# Mutating a minibinder against YjcQ

The target was the YjcQ protein.

Target sequence: MENFKVIYRILNILEKAMDYDEFDMNSISAETMKISEARWIKLMMLLSKEGYIDGVIIKQSLDGEYAMSVSSPQITLKGLEYLEENSLMKKAAKLAKGIAEII

Starting binder, 70 residues: QRVLDKLSKEQRKEFRKILKFLFGDEEEVKKYSPKELAEDLAELVYEEEGVDPEEVYEKYFKLIEELKNQ

This is the structural model for those sequences.
Amino acid sequence: MENFKVIYRILNILEKAMDYDEFDMNSISAETMKISEARWIKLMMLLSKEGYIDGVIIKQSLDGEYAMSVSSPQITLKGLEYLEENSLMKKAAKLAKGIAEII
Amino acid sequence: QRVLDKLSKEQRKEFRKILKFLFGDEEEVKKYSPKELAEDLAELVYEEEGVDPEEVYEKYFKLIEELKNQ
Repeated sequence: MENFKVIYRILNILEKAMDYDEFDMNSISAETMKISEARWIKLMMLLSKEGYIDGVIIKQSLDGEYAMSVSSPQITLKGLEYLEENSLMKKAAKLAKGIAEII
Repeated sequence: QRVLDKLSKEQRKEFRKILKFLFGDEEEVKKYSPKELAEDLAELVYEEEGVDPEEVYEKYFKLIEELKNQ
């Protein structure tokens, strides 16, 4: 799955999670996104640094190693704007649902 | 009767476009099993439309299987 589509899925899950008091981190895990852990960490760091999500803490130790802690990730306004621009995923899902109703 | 037969030619083309959009061109789609594609598609429909994946997975699996065997 392309990085763009993985980013869209993560943000969409976080947007829908806004309706609930608790968030299940497994919903956006590397396993659920079907990507390597290394790629997932890089995508989460990118999303945080670019301001699409909050709730991710990135630390670099003195030897240059990165440590990332994710406690309660939340979508930002910038992330919501990204979802609006990428409404094609929503259209694809709606069409796929309609096909399932026929078959 | 095949699940594919319930769709018009235009609806089959539409479904192929959905797969191409989600997973890449035909060469990329070929790298995935029908199970993997159906699981991912059911998950997307759940995330966007709220439909239980167990209600749609077998339908997508069967349709994808039939399309790959054409």

All structures and binding outcomes here are computational predictions, and none was measured.

## Leu7→Gln/Leu41→Gln

The binder's loop residue Leu7 lay against the target's Ile99, Ile102 and Ile103, and Leu41, in the binder's third helix, touched target Ala96. With both changed to glutamine, the design scored far below the starting binder and was dropped.

It had no reliable bound pose from which to read contacts. Polar amides probably suited these nonpolar surfaces poorly, although the two mutations could not be judged separately.

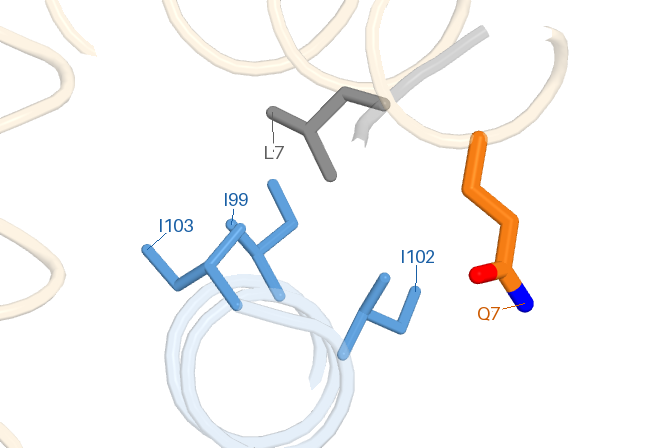
Leu7→Gln overlaid on the earlier pose near target Ile99, Ile102 and Ile103, with the old side chain gray, the new one orange and target residues blue. Each close-up shows one of several predicted models, with close polar atoms joined by dashes; a bond that most other predictions lack is treated as absent in the text.

## Glu14→Lys/Asp40→Asn

Glu14, in the binder's first helix, rested on target Leu95, while Asp40, in the third, formed a salt bridge with target Lys34. Predicted binding was essentially unchanged, so the starting binder remained the best design so far.

Neither new residue held a steady contact, though binder Leu44 picked up target Ala92. The salt bridge seemed dispensable, as such pairs often are when water competes for the charges.

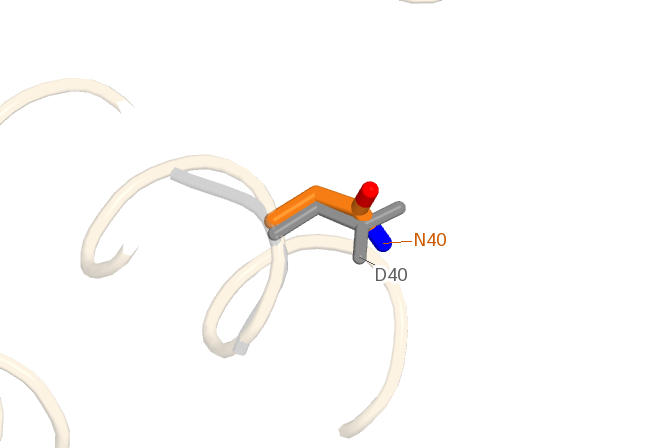
Asp40→Asn, with the old binder overlaid on the new pose and no target residue near enough to draw.

## Leu7→Ser/Glu47→Asp

This design replaced Leu7, which met the target's three C-terminal isoleucines, and Glu47, whose third-helix backbone hydrogen-bonded to target Lys16. It was predicted to bind more weakly than the starting binder and was discarded.

Its placement on the target was uncertain. Serine is too small and polar to replace leucine's packing, but aspartate, which is less favorable in helices than glutamate, may also have contributed.

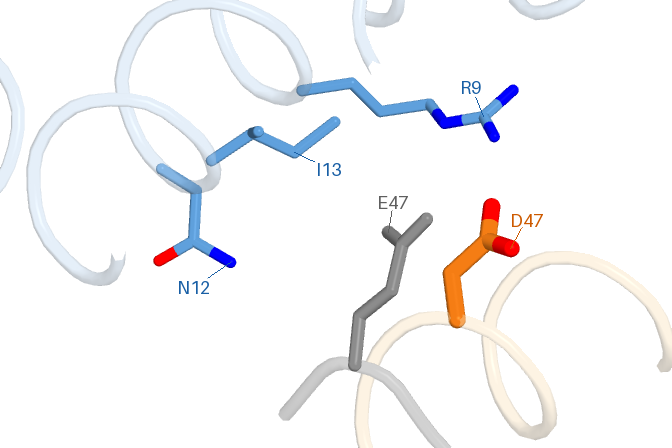
Glu47→Asp beside target Arg9, Asn12 and Ile13.

## Phe21→Gln/Leu44→Ile

Phe21, in the binder's first helix, covered target Leu88, Met89 and Ala92 and made a backbone hydrogen bond to target Lys5. Leu44, in the third helix, touched target Ala93. The design scored about level with the starting binder, which was retained.

Gln21 only grazed Ala92, and Ile44 only grazed Met89 and Ala93, while binder Leu22 gained a contact with Ala92. The aromatic ring was apparently not essential here, perhaps because neighboring packing compensated.

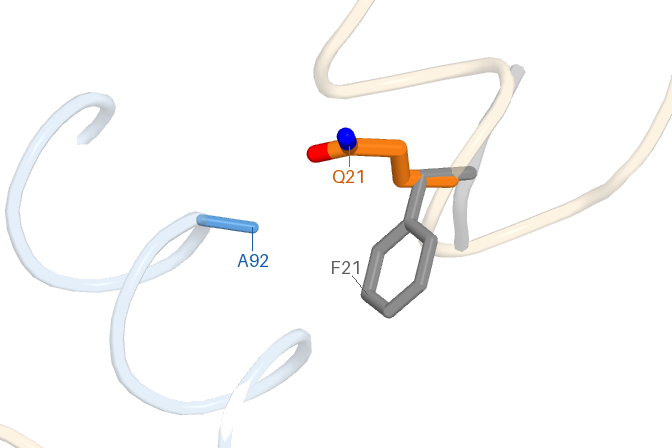
Phe21→Gln near target Ala92, with the old binder overlaid on the new pose.

## Glu14→Ile/Asp40→Trp

Larger hydrophobic character was introduced at Glu14, which touched target Leu95, and at Asp40, the partner of target Lys34. The modelled interaction stayed about as strong as before, and neither mutation was kept.

Ile14 still met Leu95, but Trp40 found no lasting partner. Added hydrophobic surface presumably helps little unless the target can bury it.

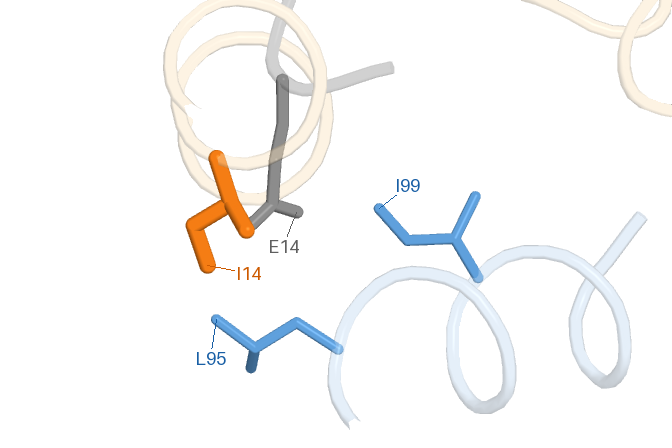
Glu14→Ile beside target Leu95 and Ile99.

## Phe21→Leu/Lys59→Phe

Phe21 sat on the target patch around Met89. Lys59, in the binder's fourth helix, lay against target Ala100 and Ile103 and hydrogen-bonded to the backbone of both. Predicted binding was reduced, leaving the starting binder in place.

No dependable pose emerged. Phenylalanine cannot supply lysine's side-chain hydrogen bonds, and position 21 had tolerated glutamine in another pairing. That made Lys59→Phe the likelier cause, although it was not isolated.

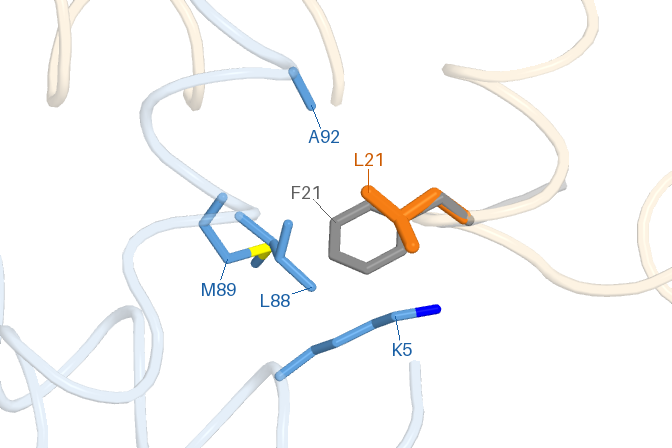
Phe21→Leu overlaid on the earlier pose near target Lys5, Leu88, Met89 and Ala92.

## Leu7→Met/Glu39→Leu

Leu7, on the target's isoleucine cluster, was changed together with Glu39, a third-helix residue without a steady target contact. The design scored much like the starting binder and was not adopted.

Met7 retained only Ile103, binder Gln11 reached target Ile102, and Leu39 made no stable contact. Set beside the glutamine and serine designs, this suggested that position 7 needed a sizeable nonpolar side chain, though not necessarily leucine.

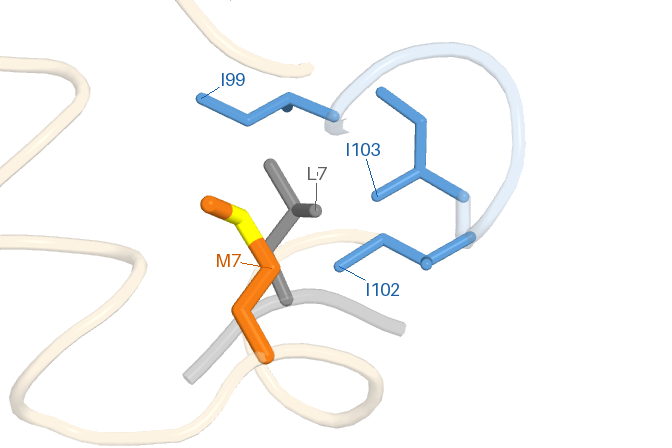
Leu7→Met beside target Ile99, Ile102 and Ile103.

## Asp40→Ser/Glu47→Ile

The two acids replaced here were Asp40, paired with target Lys34, and Glu47, bonded through its backbone to target Lys16. Predicted binding hardly moved, and the starting binder was again retained.

Neither Ser40 nor Ile47 engaged the target consistently, so both original contacts appeared optional. This also pointed toward Leu7→Ser as the source of the earlier loss, without clearing aspartate at position 47.

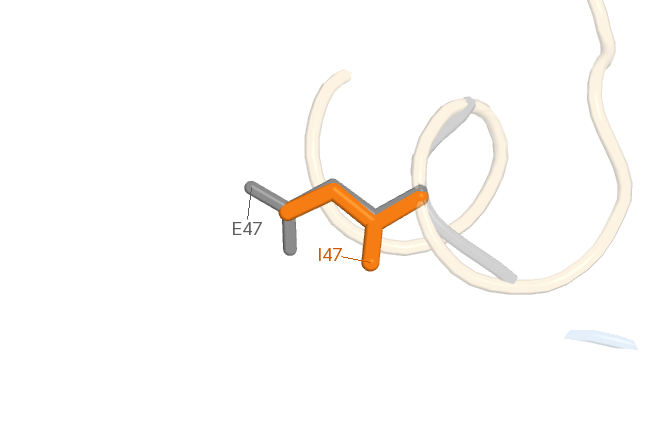
Glu47→Ile, with the old binder overlaid on the new pose and no target residue within drawing range.

## Leu44→Ile/Glu48→Ile

In the binder's third helix, Leu44 touched target Ala93, while Glu48 hydrogen-bonded to target Tyr8 and lay against Tyr8, Lys90 and Ala93. The double mutant scored above the starting binder and became the best design so far.

Ile48 gave up the hydrogen bond but kept those packing partners and added Met89. Ile44 now met target Met1 and Arg9. Binder Glu47 gained a backbone hydrogen bond to target Asn12, and binder Leu41 lost its contact with Ala96.

Isoleucine at 48 plausibly suited this largely nonpolar site by sparing the cost of burying a charge. Leu44→Ile had brought no gain alongside Phe21→Gln, but neither mutation was tested alone, so the credit belonged to the pair.

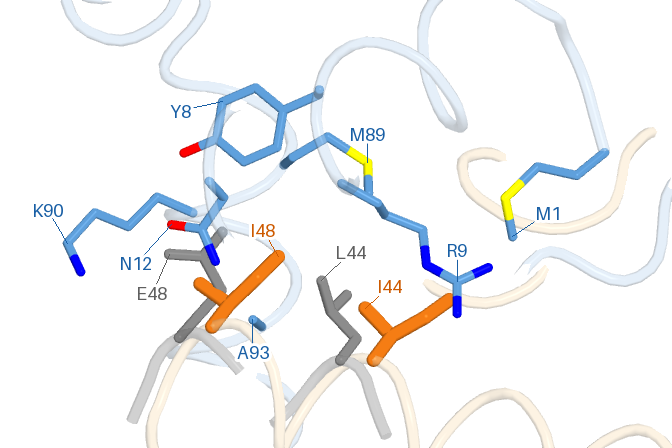
Leu44→Ile/Glu48→Ile among target Met1, Tyr8, Arg9, Asn12, Met89, Lys90 and Ala93.

## Gln11→Asp

Gln11, in the binder's first helix, brushed target Ile99 and Ile102. With aspartate there, the modelled interaction got weaker than in the best design so far, and the mutation was rejected.

Asp11 contacted target Leu95 instead. A short, charged side chain was probably a poor neighbor for this hydrophobic surface, and it may also have destabilized the helix.

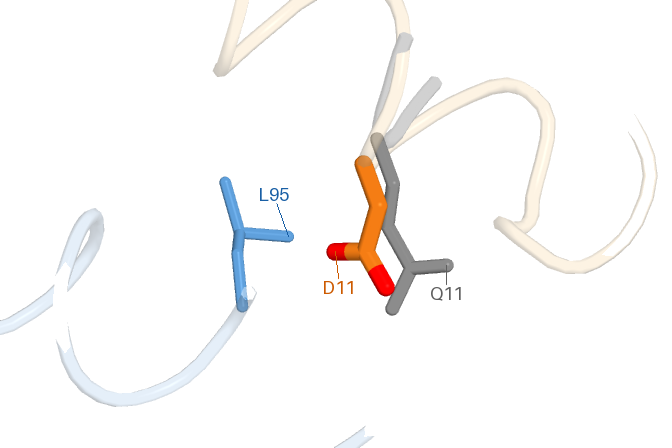
Gln11→Asp near target Leu95, with the old binder overlaid on the new pose.

## Ile18→Val/Pro34→Ala

Ile18, in the binder's first helix, contacted target Leu95 and Ala96. Binder Pro34, in the third helix, had no regular partner on the target. The result was on a par with the best design so far, and the pair was not carried forward.

Val18 touched Ala92 and Leu95, binder Leu41 regained Ala96, and Ala34 made no steady contact. The small loss of bulk seemed to be absorbed by repacking.

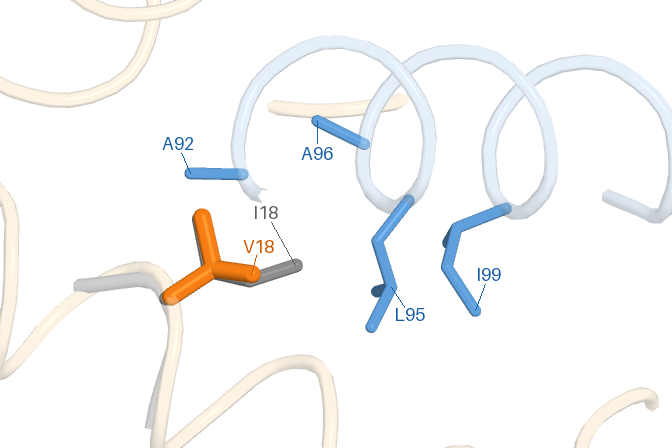
Ile18→Val near target Ala92, Leu95, Ala96 and Ile99.

## Glu14→Gln/Ile18→Val

Both binder residues bordered target Leu95, and Ile18 also reached Ala96. Predicted binding was about the same as for the best design so far, which stood.

Gln14 stayed on Leu95, Val18 met Ala92 and Leu95, and binder Leu41 again recovered Ala96. Position 14 had now accepted positive, nonpolar and neutral polar replacements, suggesting that its charge mattered little.

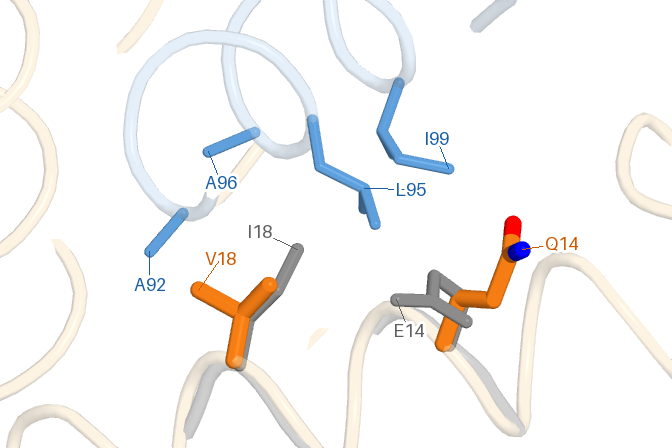
Glu14→Gln/Ile18→Val near target Ala92, Leu95, Ala96 and Ile99.

## Ile18→Val

Here Ile18, the neighbor of target Leu95 and Ala96, was shortened on its own. The design scored close to the best design so far, so isoleucine was kept.

The same contacts returned, with Val18 on Ala92 and Leu95 and binder Leu41 on Ala96. Valine's neutrality by itself implied that the two preceding designs had not concealed a large gain offset by a large loss.

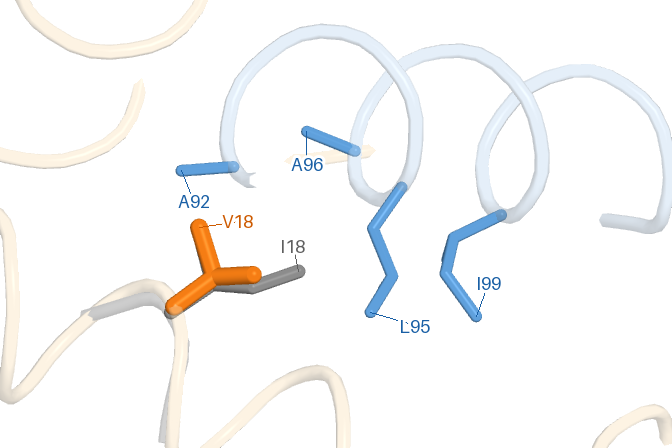
Ile18→Val as a single mutation, with target Ala92, Leu95, Ala96 and Ile99.

## Lys20→Thr/Glu43→Gln

Lys20, in the binder's first helix, had no persistent target contact. Glu43, in the third, formed a salt bridge with target Arg9 in the best design so far. The new design was predicted to bind much more tightly, and both mutations were carried forward.

Thr20 likewise made no steady contact, and Gln43 only skimmed target Arg9 and Thr32. These contacts did not explain the large gain. An indirect effect on the binder's shape or charge distribution was possible, and neither mutation could be credited alone.

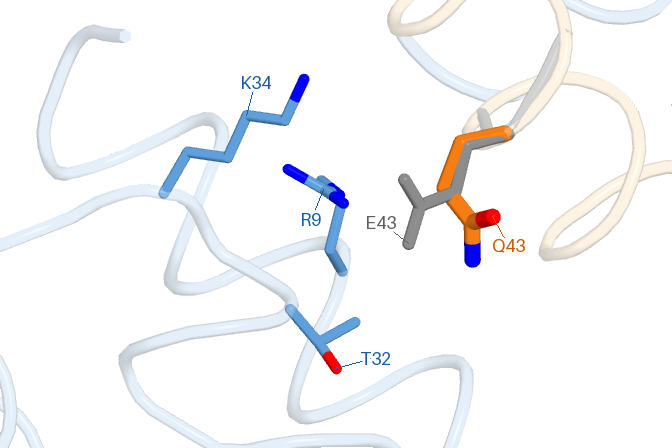
Glu43→Gln beside target Arg9, Thr32 and Lys34.

## Phe23→Tyr

Phe23, in the binder's first helix, rested against target Met1. Adding a hydroxyl to its ring left predicted binding little changed from the best design so far, and phenylalanine stayed.

Tyr23 kept the Met1 contact. Elsewhere, binder Leu22 formed a backbone-to-backbone hydrogen bond with target Glu2, Glu39 paired with target Lys34, and Leu41 touched target Ala96. Extra contacts therefore did not guarantee a stronger modelled interaction.

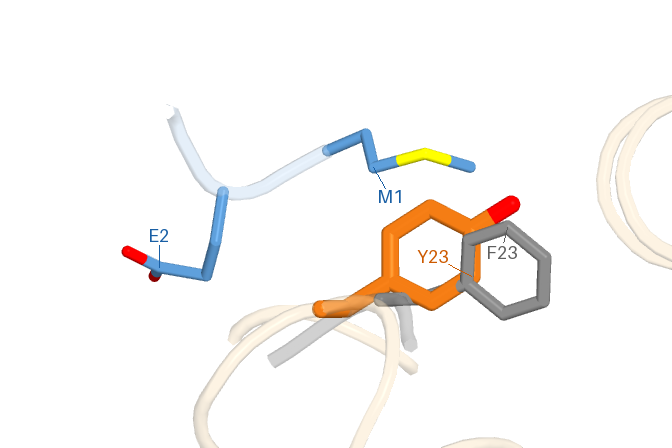
Phe23→Tyr beside target Met1 and Glu2.

## Phe21→Tyr

The binder's Phe21 now lay against target Lys5, Leu88, Met89 and Ala92, with its backbone hydrogen-bonded to Lys5. The tyrosine design scored above the best design so far and replaced it.

Tyr21 preserved all these contacts, and binder Glu39 gained a salt bridge with target Lys34. That bridge had also appeared with Phe23→Tyr without benefit, so it was an unconvincing explanation. The hydroxyl may have suited a partly exposed ring edge, but it made no identified hydrogen bond, and the reason remained uncertain.

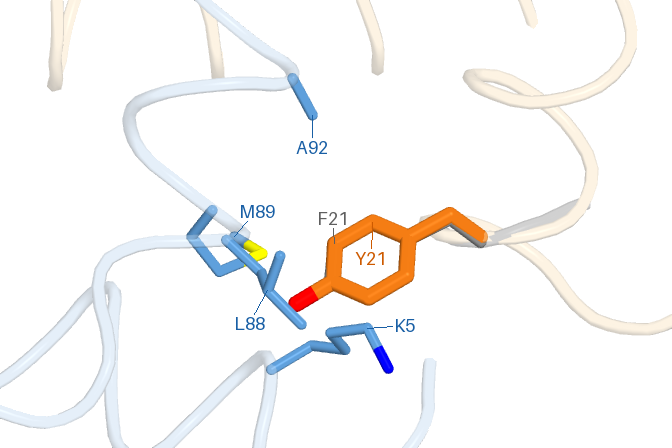
Phe21→Tyr beside target Lys5, Leu88, Met89 and Ala92.

## The final design

The best design overall carried Lys20→Thr/Phe21→Tyr/Glu43→Gln/Leu44→Ile/Glu48→Ile. It scored far above the starting binder and had a confidently predicted interface.

Final sequence: QRVLDKLSKEQRKEFRKILTYLFGDEEEVKKYSPKELAEDLAQIVYEIEGVDPEEVYEKYFKLIEELKNQ

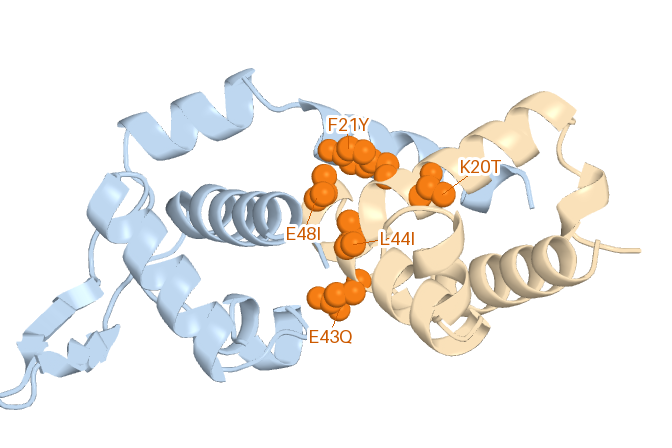
The final complex, with the target pale blue, the binder pale orange and side chains that differ from the start shown as orange spheres.

## What the predictions favor for this target

The predictions favored nonpolar coverage of the target's C-terminal stretch, from Leu88 to Ile103. Binder position 7 suited leucine or methionine against the isoleucine cluster, and position 18 took isoleucine or valine beside Leu95. Tyrosine was preferred at 21, over Leu88, Met89 and Ala92. Isoleucines at 44 and 48 were favored together, joining this surface to the target's Met1, Tyr8 and Arg9. Thr20 with Gln43 gave the largest predicted gain, for reasons that stayed unclear.

Polar anchors included binder Lys59 and Tyr60, hydrogen-bonded to the target backbone, and Glu49, paired with target Lys90 and Lys97. Of these, only Lys59 was mutated, and only in a pair. Positions 14 and 40 tolerated varied chemistry, and salt bridges to target Lys34 appeared to matter little.

The clearest single mutation to avoid was aspartate at 11. Paired designs also argued against polar residues at 7 and phenylalanine at 59, with unresolved doubts about glutamine at 41, aspartate at 47 and leucine at 21.